User: My starting design is a 79-residue minibinder against a cyclic nucleotide-binding domain-containing protein from a Desulfobacteraceae bacterium.

Target: MTDTGFINDNQETIQYLKKIPAFECFNERDLETFMKFSEVRTYKENEIIIEENSLDDRVFYLITGKAKVIKNGRELIILRRTGDVFGEIGVVTGIARSASVYATGPTTCLIVRTSQIDNLNEENRLTFKYVLYRGFAEILANRLKRTTEELMEAKAEISNREE

Starting design: MKEKSKVNKIIEKKRQDIASLIFIIDKLAQAIKGSGSDDEDDEILKKLKKLKDALAEARKNGDNKKMLKTVEELLEILQ

Predicted structure:
């Protein structure tokens, strides 16, 4: 079994994509167009997905499985939800630029090259940007929710000690 | 003293993430507007603008309850 990172059926992959909330706005025809500029790849446990300091324009959407982000030998975050976004856009993760990403078990990702956006007609270009920015907004919003909750808990602890 | 230092680190990371989120909301709104807005899109754009302004205000005031409510409303729109 030598071909572990390949998926042969775009229709099966489109069904996975429909499960991602950010992609709900796309009908199947739009998803098929989107797939022409993307790749679906499966990774084995511990296989590298993004090597630290690599130069590329790829954005990754987690479809199934889990991935860990490692910088300087330290695990920073676990990506485990369908639709989690990582890769070239450092704004979202703040760490993807200088960090490696590894599959923690069998993992499937949608891989999109942002350099291909300009090759789309205007409608598909805007649709792709909507999906991309919606996904980044969701990740940042969830991260802000967690840090805000942590901040509120930490301040409550300080107040209780001062009483 | 470590608890107050931990709080300050969280605040700084949070400020960076808020700025990033405001930027992304602007880009999301531009994508929606450019695709030919209708009445439903106009309502979503108004909500995004309101939420963006609320994020900026909550950041300025350090208002964690408002931040949490604003983020939860944003997540509902994004789903």
């Amino acid at each position: 079994m030598t071909d572990t990172g390949f998926i042969n059926d775009n229709q099966e992959t489109i069904q996975y994509l429909k499960k991602i909330p950010a992609f709900e706005c796309f009908n199947e025809r739009d998803l098929e167009t989107f797939m022409k500029f993307s790749e679906v790849r499966t990774y084995k446990e511990n296989e590298i997905i993004i090597e630290e300091n690599s130069l590329d324009d790829r954005v990754f959407y987690l479809i199934t499985g889990k991935a860990k982000v490692i910088k300087n030998g330290r695990e920073l975050i676990i990506l485990r939800r369908t639709g989690d976004v990582f890769g070239e856009i450092g704004v979202v993760t703040g760490i993807a630029r200088s960090a490696s990403v590894y599959a923690t078990g069998p993992t499937t990702c949608l891989i999109v090259r942002t350099s291909q956006i300009d090759n789309l007609n205007e409608e598909n270009r805007l649709t792709f940007k909507y999906v991309l920015y919606r996904g980044f907004a969701e990740i940042l919003a969830n991260r802000l929710k967690r840090t805000t909750e942590e901040l509120m808990e930490a301040k409550a602890e300080i107040s209780n000690r001062e009483e | 003293m470590k608890e107050k230092s931990k709080v300050n680190k969280i605040i700084e990371k949070k400020r960076q993430d808020i700025a990033s989120l405001i930027f992304i909301i602007d880009k999301l709104a531009q994508a929606i507007k450019g695709s030919g807005s209708d009445d439903e899109d106009d309502e979503i754009l108004k909500k995004l603008k309101k939420l963006k302004d609320a994020l900026a205000e909550a950041r300025k005031n350090g208002d964690n309850k408002k931040m949490l409510k604003t983020v939860e409303e944003l997540l509902e729109i994004l789903q």

How does it sit?

Advisor: Its first and third helices lie along a helical stretch of the target, roughly L126 to I158, making mostly hydrophobic contacts. All structures and binding outcomes here come from computational prediction, not measurement.

Residues numbered above 79 are the target's; the rest are the binder's unless I say otherwise. Each step is compared with the template, the best design so far.

User: What does L75M do?

Advisor: L75, on helix 3, touches E138, A141 and N142. Predicted binding is about the same, so leucine stays. Methionine keeps A141 and N142, apparently an adequate hydrophobic substitute.

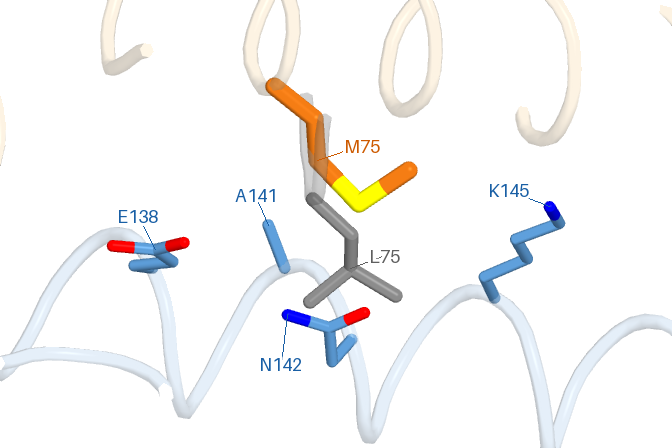
L75M beside target E138, A141, N142 and K145, with the old side chain gray, the new orange and the target blue. The close-ups each come from a single predicted structure, whose polar contacts are dashed; a bond that most other predictions lack is treated as absent in the text.

User: And K14V with Q16Y?

Advisor: On helix 1, K14 rests against L144, while Q16 has no stable partner. The pair ranks better and becomes the template. V14 meets T147, Y16 stays free, and S20, F23 and K27 reach a new patch at I89, T93 and V92. Valine may suit this largely nonpolar face better than lysine, but neither mutation is isolated.

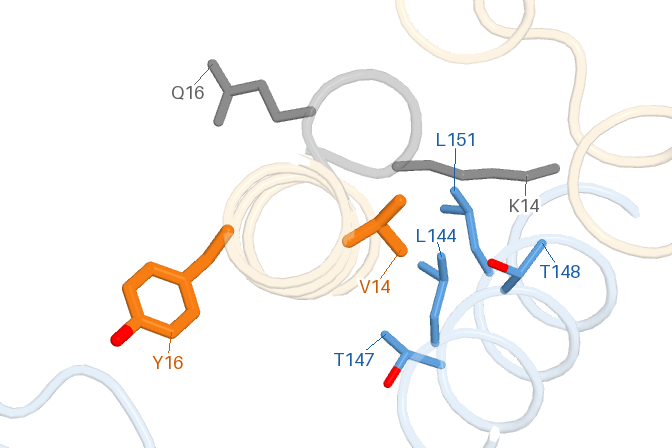
K14V and Q16Y, with target L144, T147, T148 and L151.

User: What about N64A?

Advisor: N64, on helix 3, contacts T148 and M152. The predicted effect is neutral, and the template stands. Alanine keeps only M152, suggesting the amide contributes little.

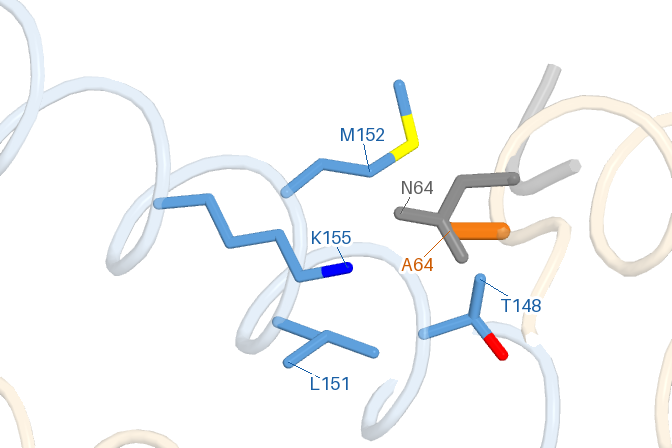
N64A near target T148 and M152.

User: I18V and K65L?

Advisor: I18 lies against L144, and K65 grazes M152. The ranking hardly moves, so neither is kept. Valine retains L144 and leucine settles against M152, but K4 loses its salt bridge to E162 as K13 gains one to E150, perhaps an even trade.

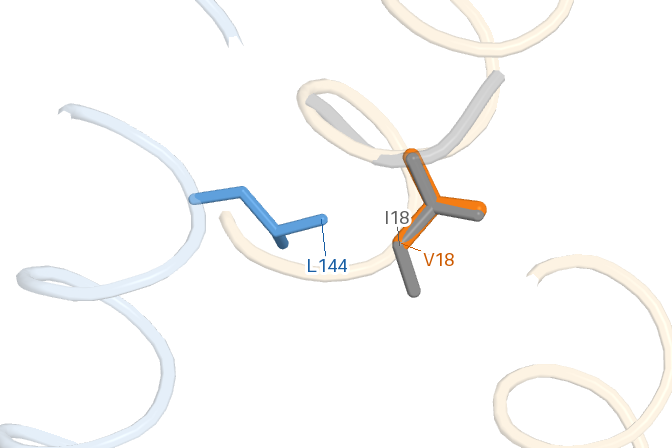
I18V beside target L144.

User: How about D17Q, D53A, V71H and L75M?

Advisor: D17 touches R143 and L144, while D53, on helix 2, has no lasting contact. V71 covers A141, L144 and K145, and L75 meets E138, A141 and N142. Predicted binding is stronger, and all four carry forward.

Q17 adds a hydrogen bond to T147, H71 trades L144 for a hydrogen bond to N142, and M75 keeps only E138. Pairing with polar groups along the target helix plausibly helps, though the credit cannot be divided.

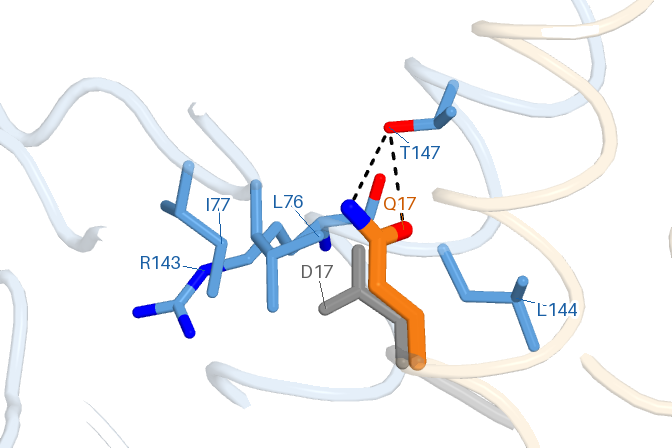
D17Q among target R143, L144 and T147.

User: Q17L, K27S, L68M and M75Y?

Advisor: Q17 hydrogen-bonds to T147, K27 leans on V92 and Y133, L68 spans K145, T148 and M152, and M75 touches E138. This set ranks worse and is dropped. L17 reaches target I77, but its side chain cannot hydrogen-bond. S27 loses V92, M68 exchanges M152 for E149, and Y75 finds no steady partner. H71's bond to N142 also goes, so lost polar pairing may contribute.

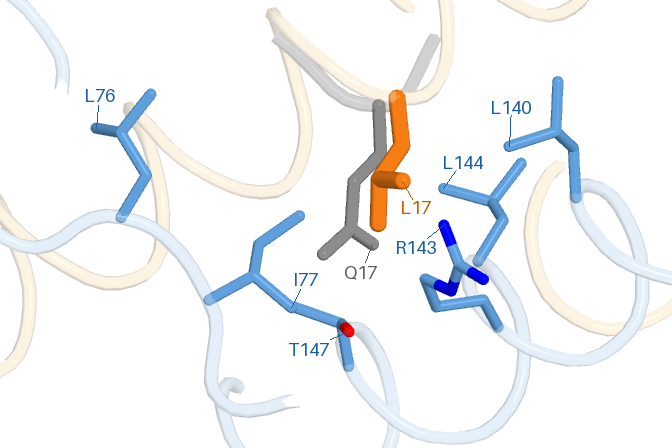
Q17L with target I77, R143, L144 and T147.

User: What does L21Y do alone?

Advisor: L21, midway along helix 1, sits against A137 and A141. The mutation is computed to be unfavorable, so leucine remains. Tyrosine adds L140 and L144, but M75 loses E138 and L78 loses A137. The alanines probably let the helices approach closely, leaving little room for a ring.

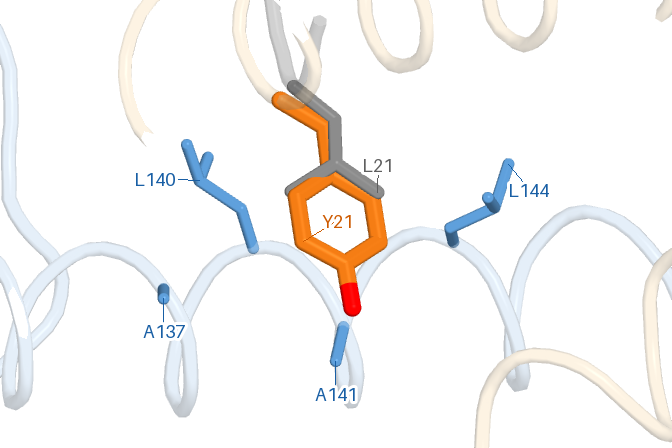
L21Y facing target A137, L140, A141 and L144.

User: And K13E?

Advisor: K13, on helix 1, only brushes target L76 and T147. Predicted binding is essentially unchanged, as is the template. Glutamate contacts target L76 but sits near the similarly charged E150, which may cancel any benefit.

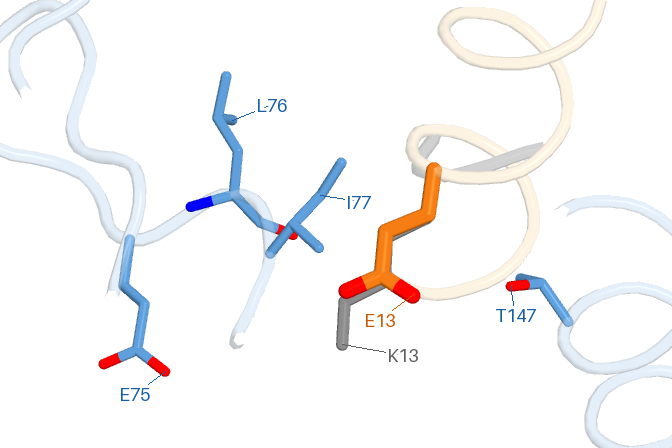
K13E near target L76 and T147.

User: What happens with V14L, Y16R, L68K and L78H?

Advisor: V14 touches T147, Y16 is unengaged, and L68 meets K145, T148 and M152. L78 lies against A137 and E138, with a backbone hydrogen bond to R134. The design is predicted to bind far worse and is discarded.

L14 adds L151 and R16 stays free, but K68 only skims the target, and H78 loses A137 and the hydrogen bond. Replacing two helix 3 leucines with polar residues is a likely cause, though not an isolated one.

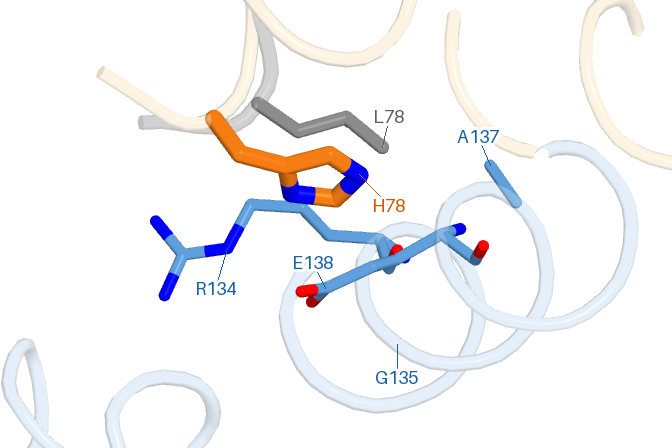
L78H near target R134, A137 and E138, with the old binder overlaid on the new pose.

User: What about L21F?

Advisor: The leucine again starts against A137 and A141. Phenylalanine ranks worse and is not kept. It adds L140, while L78 loses A137, just as with tyrosine. That points to aromatic bulk, rather than tyrosine's hydroxyl, as the problem.

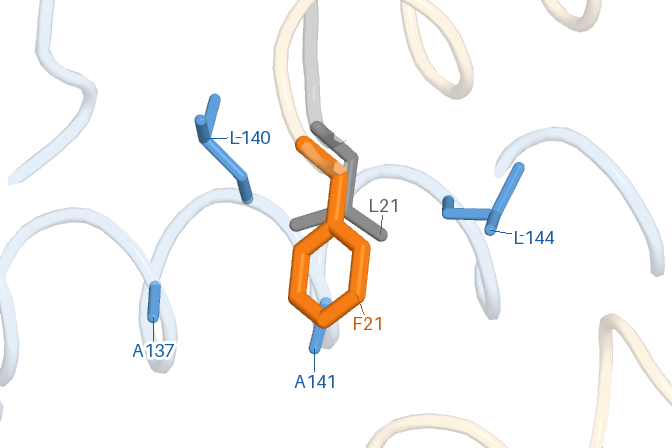
L21F facing target A137, L140, A141 and L144.

User: K27L, A31M, I32L and M67E?

Advisor: K27 contacts V92 and Y133, A31 and I32 share Y130, and M67 touches L144. The predicted effect is strongly negative, so the template holds. L27 loses Y133, M31 adds K129 and Y133, and L32 keeps Y130. E67 leaves L144, and helix 3 appears to slide along the target. A charge facing that leucine could be responsible, but the other mutations may contribute.

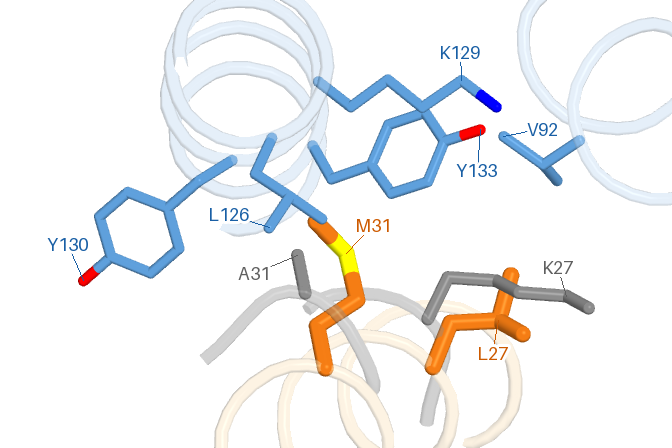
A31M and K27L with target V92, K129, Y130 and Y133.

User: N64S, L74G, L78K and Q79N?

Advisor: N64 meets T148 and M152, L74 grazes A137 and A141, L78 engages R134, A137 and E138, and Q79 brushes R134. Predicted binding is much weaker, and none is retained.

S64 makes only glancing contacts, while G74 and N79 make no steady ones. K78 still touches A137 and E138, but its backbone bond to R134 disappears, as does H71's bond to N142. Flexible glycine and charged lysine may unsettle this end of helix 3.

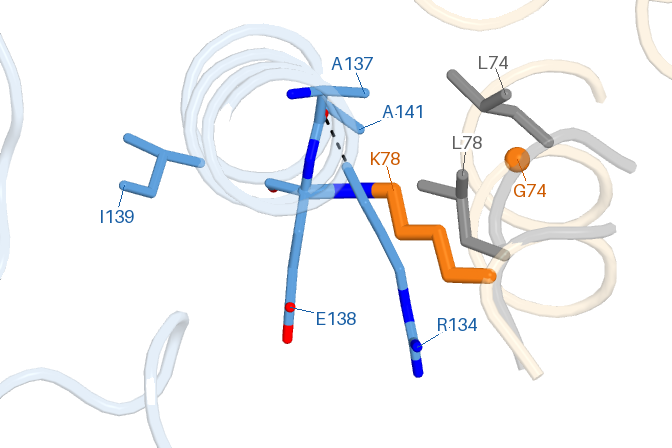
L78K and L74G near target R134, A137, E138 and A141.

User: How do E3K, I11Q, K13R and Q17E fare?

Advisor: Along helix 1, E3 forms a salt bridge with R161, I11 touches L151, K13 skims target L76 and T147, and Q17 hydrogen-bonds to T147. The set ranks level with the template and is left behind. Q11 and E17 preserve those contacts. K3 now faces R161 with like charge, while R13 bridges to E150, possibly compensating.

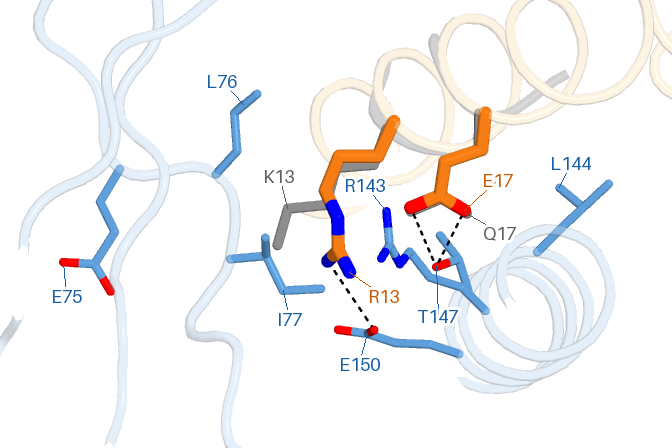
Q17E and K13R with target L76, R143, T147 and E150.

User: And A31V?

Advisor: A31, late in helix 1, touches only Y130. The mutation is computed to be favorable and joins the template. Valine reaches L126, K129 and Y133 as well, probably filling hydrophobic space that alanine leaves empty.

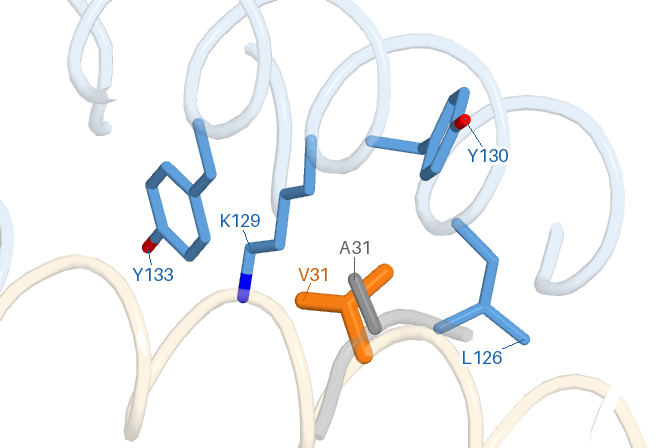
A31V among target L126, K129, Y130 and Y133.

User: K13R with I24V?

Advisor: K13 lightly touches target E75, L76 and T147, while I24 sits among I89, V92, F136 and A137. Predicted binding barely changes, so neither is adopted. R13 bridges to E150, and V24 exchanges I89 and V92 for L140. The salt bridge may be worth little, as is common where water competes.

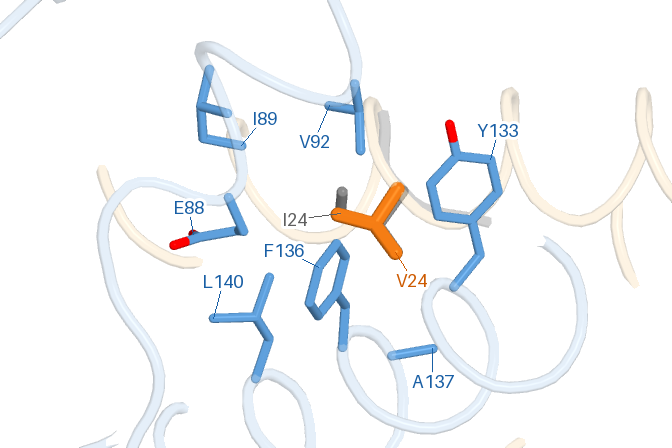
I24V with target I89, V92, F136, A137 and L140.

User: What about A19D, S20N, I24V and M67T?

Advisor: A19 has no regular partner, S20 grazes I89 and L140, I24 occupies the same hydrophobic patch, and M67 contacts L144 and T148. This design is predicted to bind better and becomes the template.

N20 and F23 now rest against I89, which V24 gives up. D19 stays free, and T67 keeps methionine's partners. Residues 20 and 24 may fit the patch better together, but this step cannot separate the four mutations.

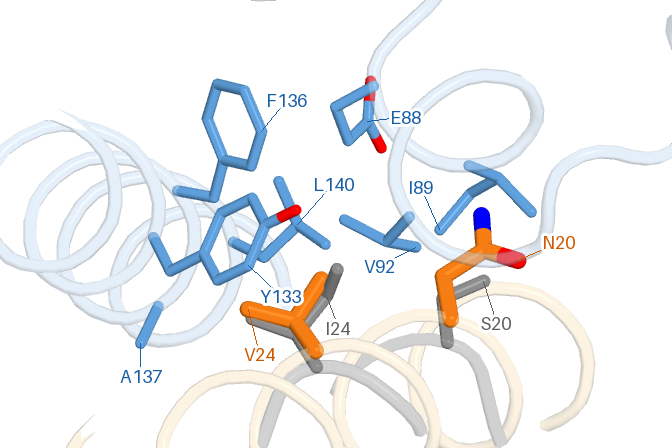
I24V and S20N with target I89, V92, F136 and A137.

User: K13R, N64A, T67V and E76K?

Advisor: K13 touches target L76, N64 meets T148 and M152, T67 meets L144 and T148, and binder E76 is unengaged. The predicted effect is negligible, leaving the template in place. R13 again bridges to E150, A64 loses T148, V67 keeps both partners, and K76 stays free. Small gains and losses may balance.

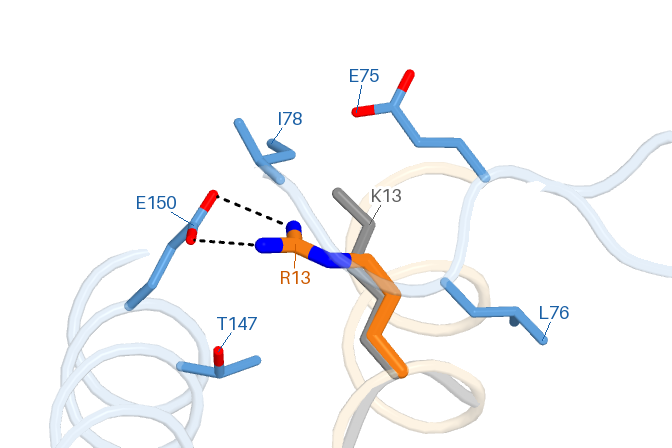
K13R beside target L76, T147 and E150.

User: And V7A?

Advisor: V7, early in helix 1, contacts A154, K155 and I158. The design ranks about the same, and valine stays. Alanine only brushes the target, suggesting that packing here matters little.

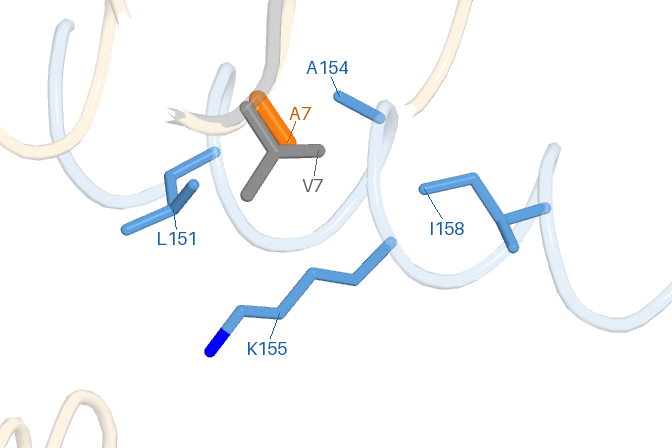
V7A near target L151, A154, K155 and I158.

User: Which design comes out best, and what does this target want?

Advisor: The best carries K14V, Q16Y, D17Q, A19D, S20N, I24V, A31V, D53A, M67T, V71H and L75M, and its predicted binding is far stronger than the starting design's.

Final design: MKEKSKVNKIIEKVRYQIDNLIFVIDKLAQVIKGSGSDDEDDEILKKLKKLKAALAEARKNGDNKKTLKTHEELMEILQ

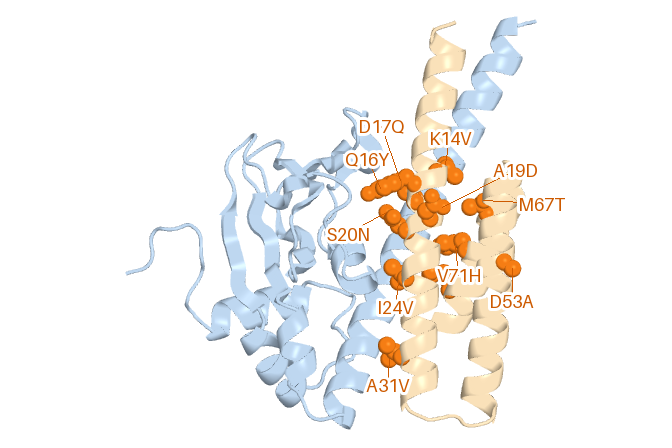
The final complex, with the target pale blue, the binder pale orange and mutated side chains as orange spheres.

The predictions favor two helices presenting compact hydrophobic side chains to the target's helical face. The clearest evidence, from single mutations, supports leucine at binder position 21, opposite A137 and A141, and valine at 31, beside Y130 and Y133.

Combined mutations suggest valine at 14, leucines at 68 and 78, and hydrogen-bonding side chains at 17 and 71 for T147 and N142. They also favor covering the I89, V92 and T93 patch with N20, F23, V24 and K27.

The predictions argue against aromatic rings at 21 and, less certainly, against charge at 67 or 68, polar residues at 78 and glycine at 74. Positions 7, 13 and 64 look tolerant, and designs that add a salt bridge to E150 show no clear predicted gain.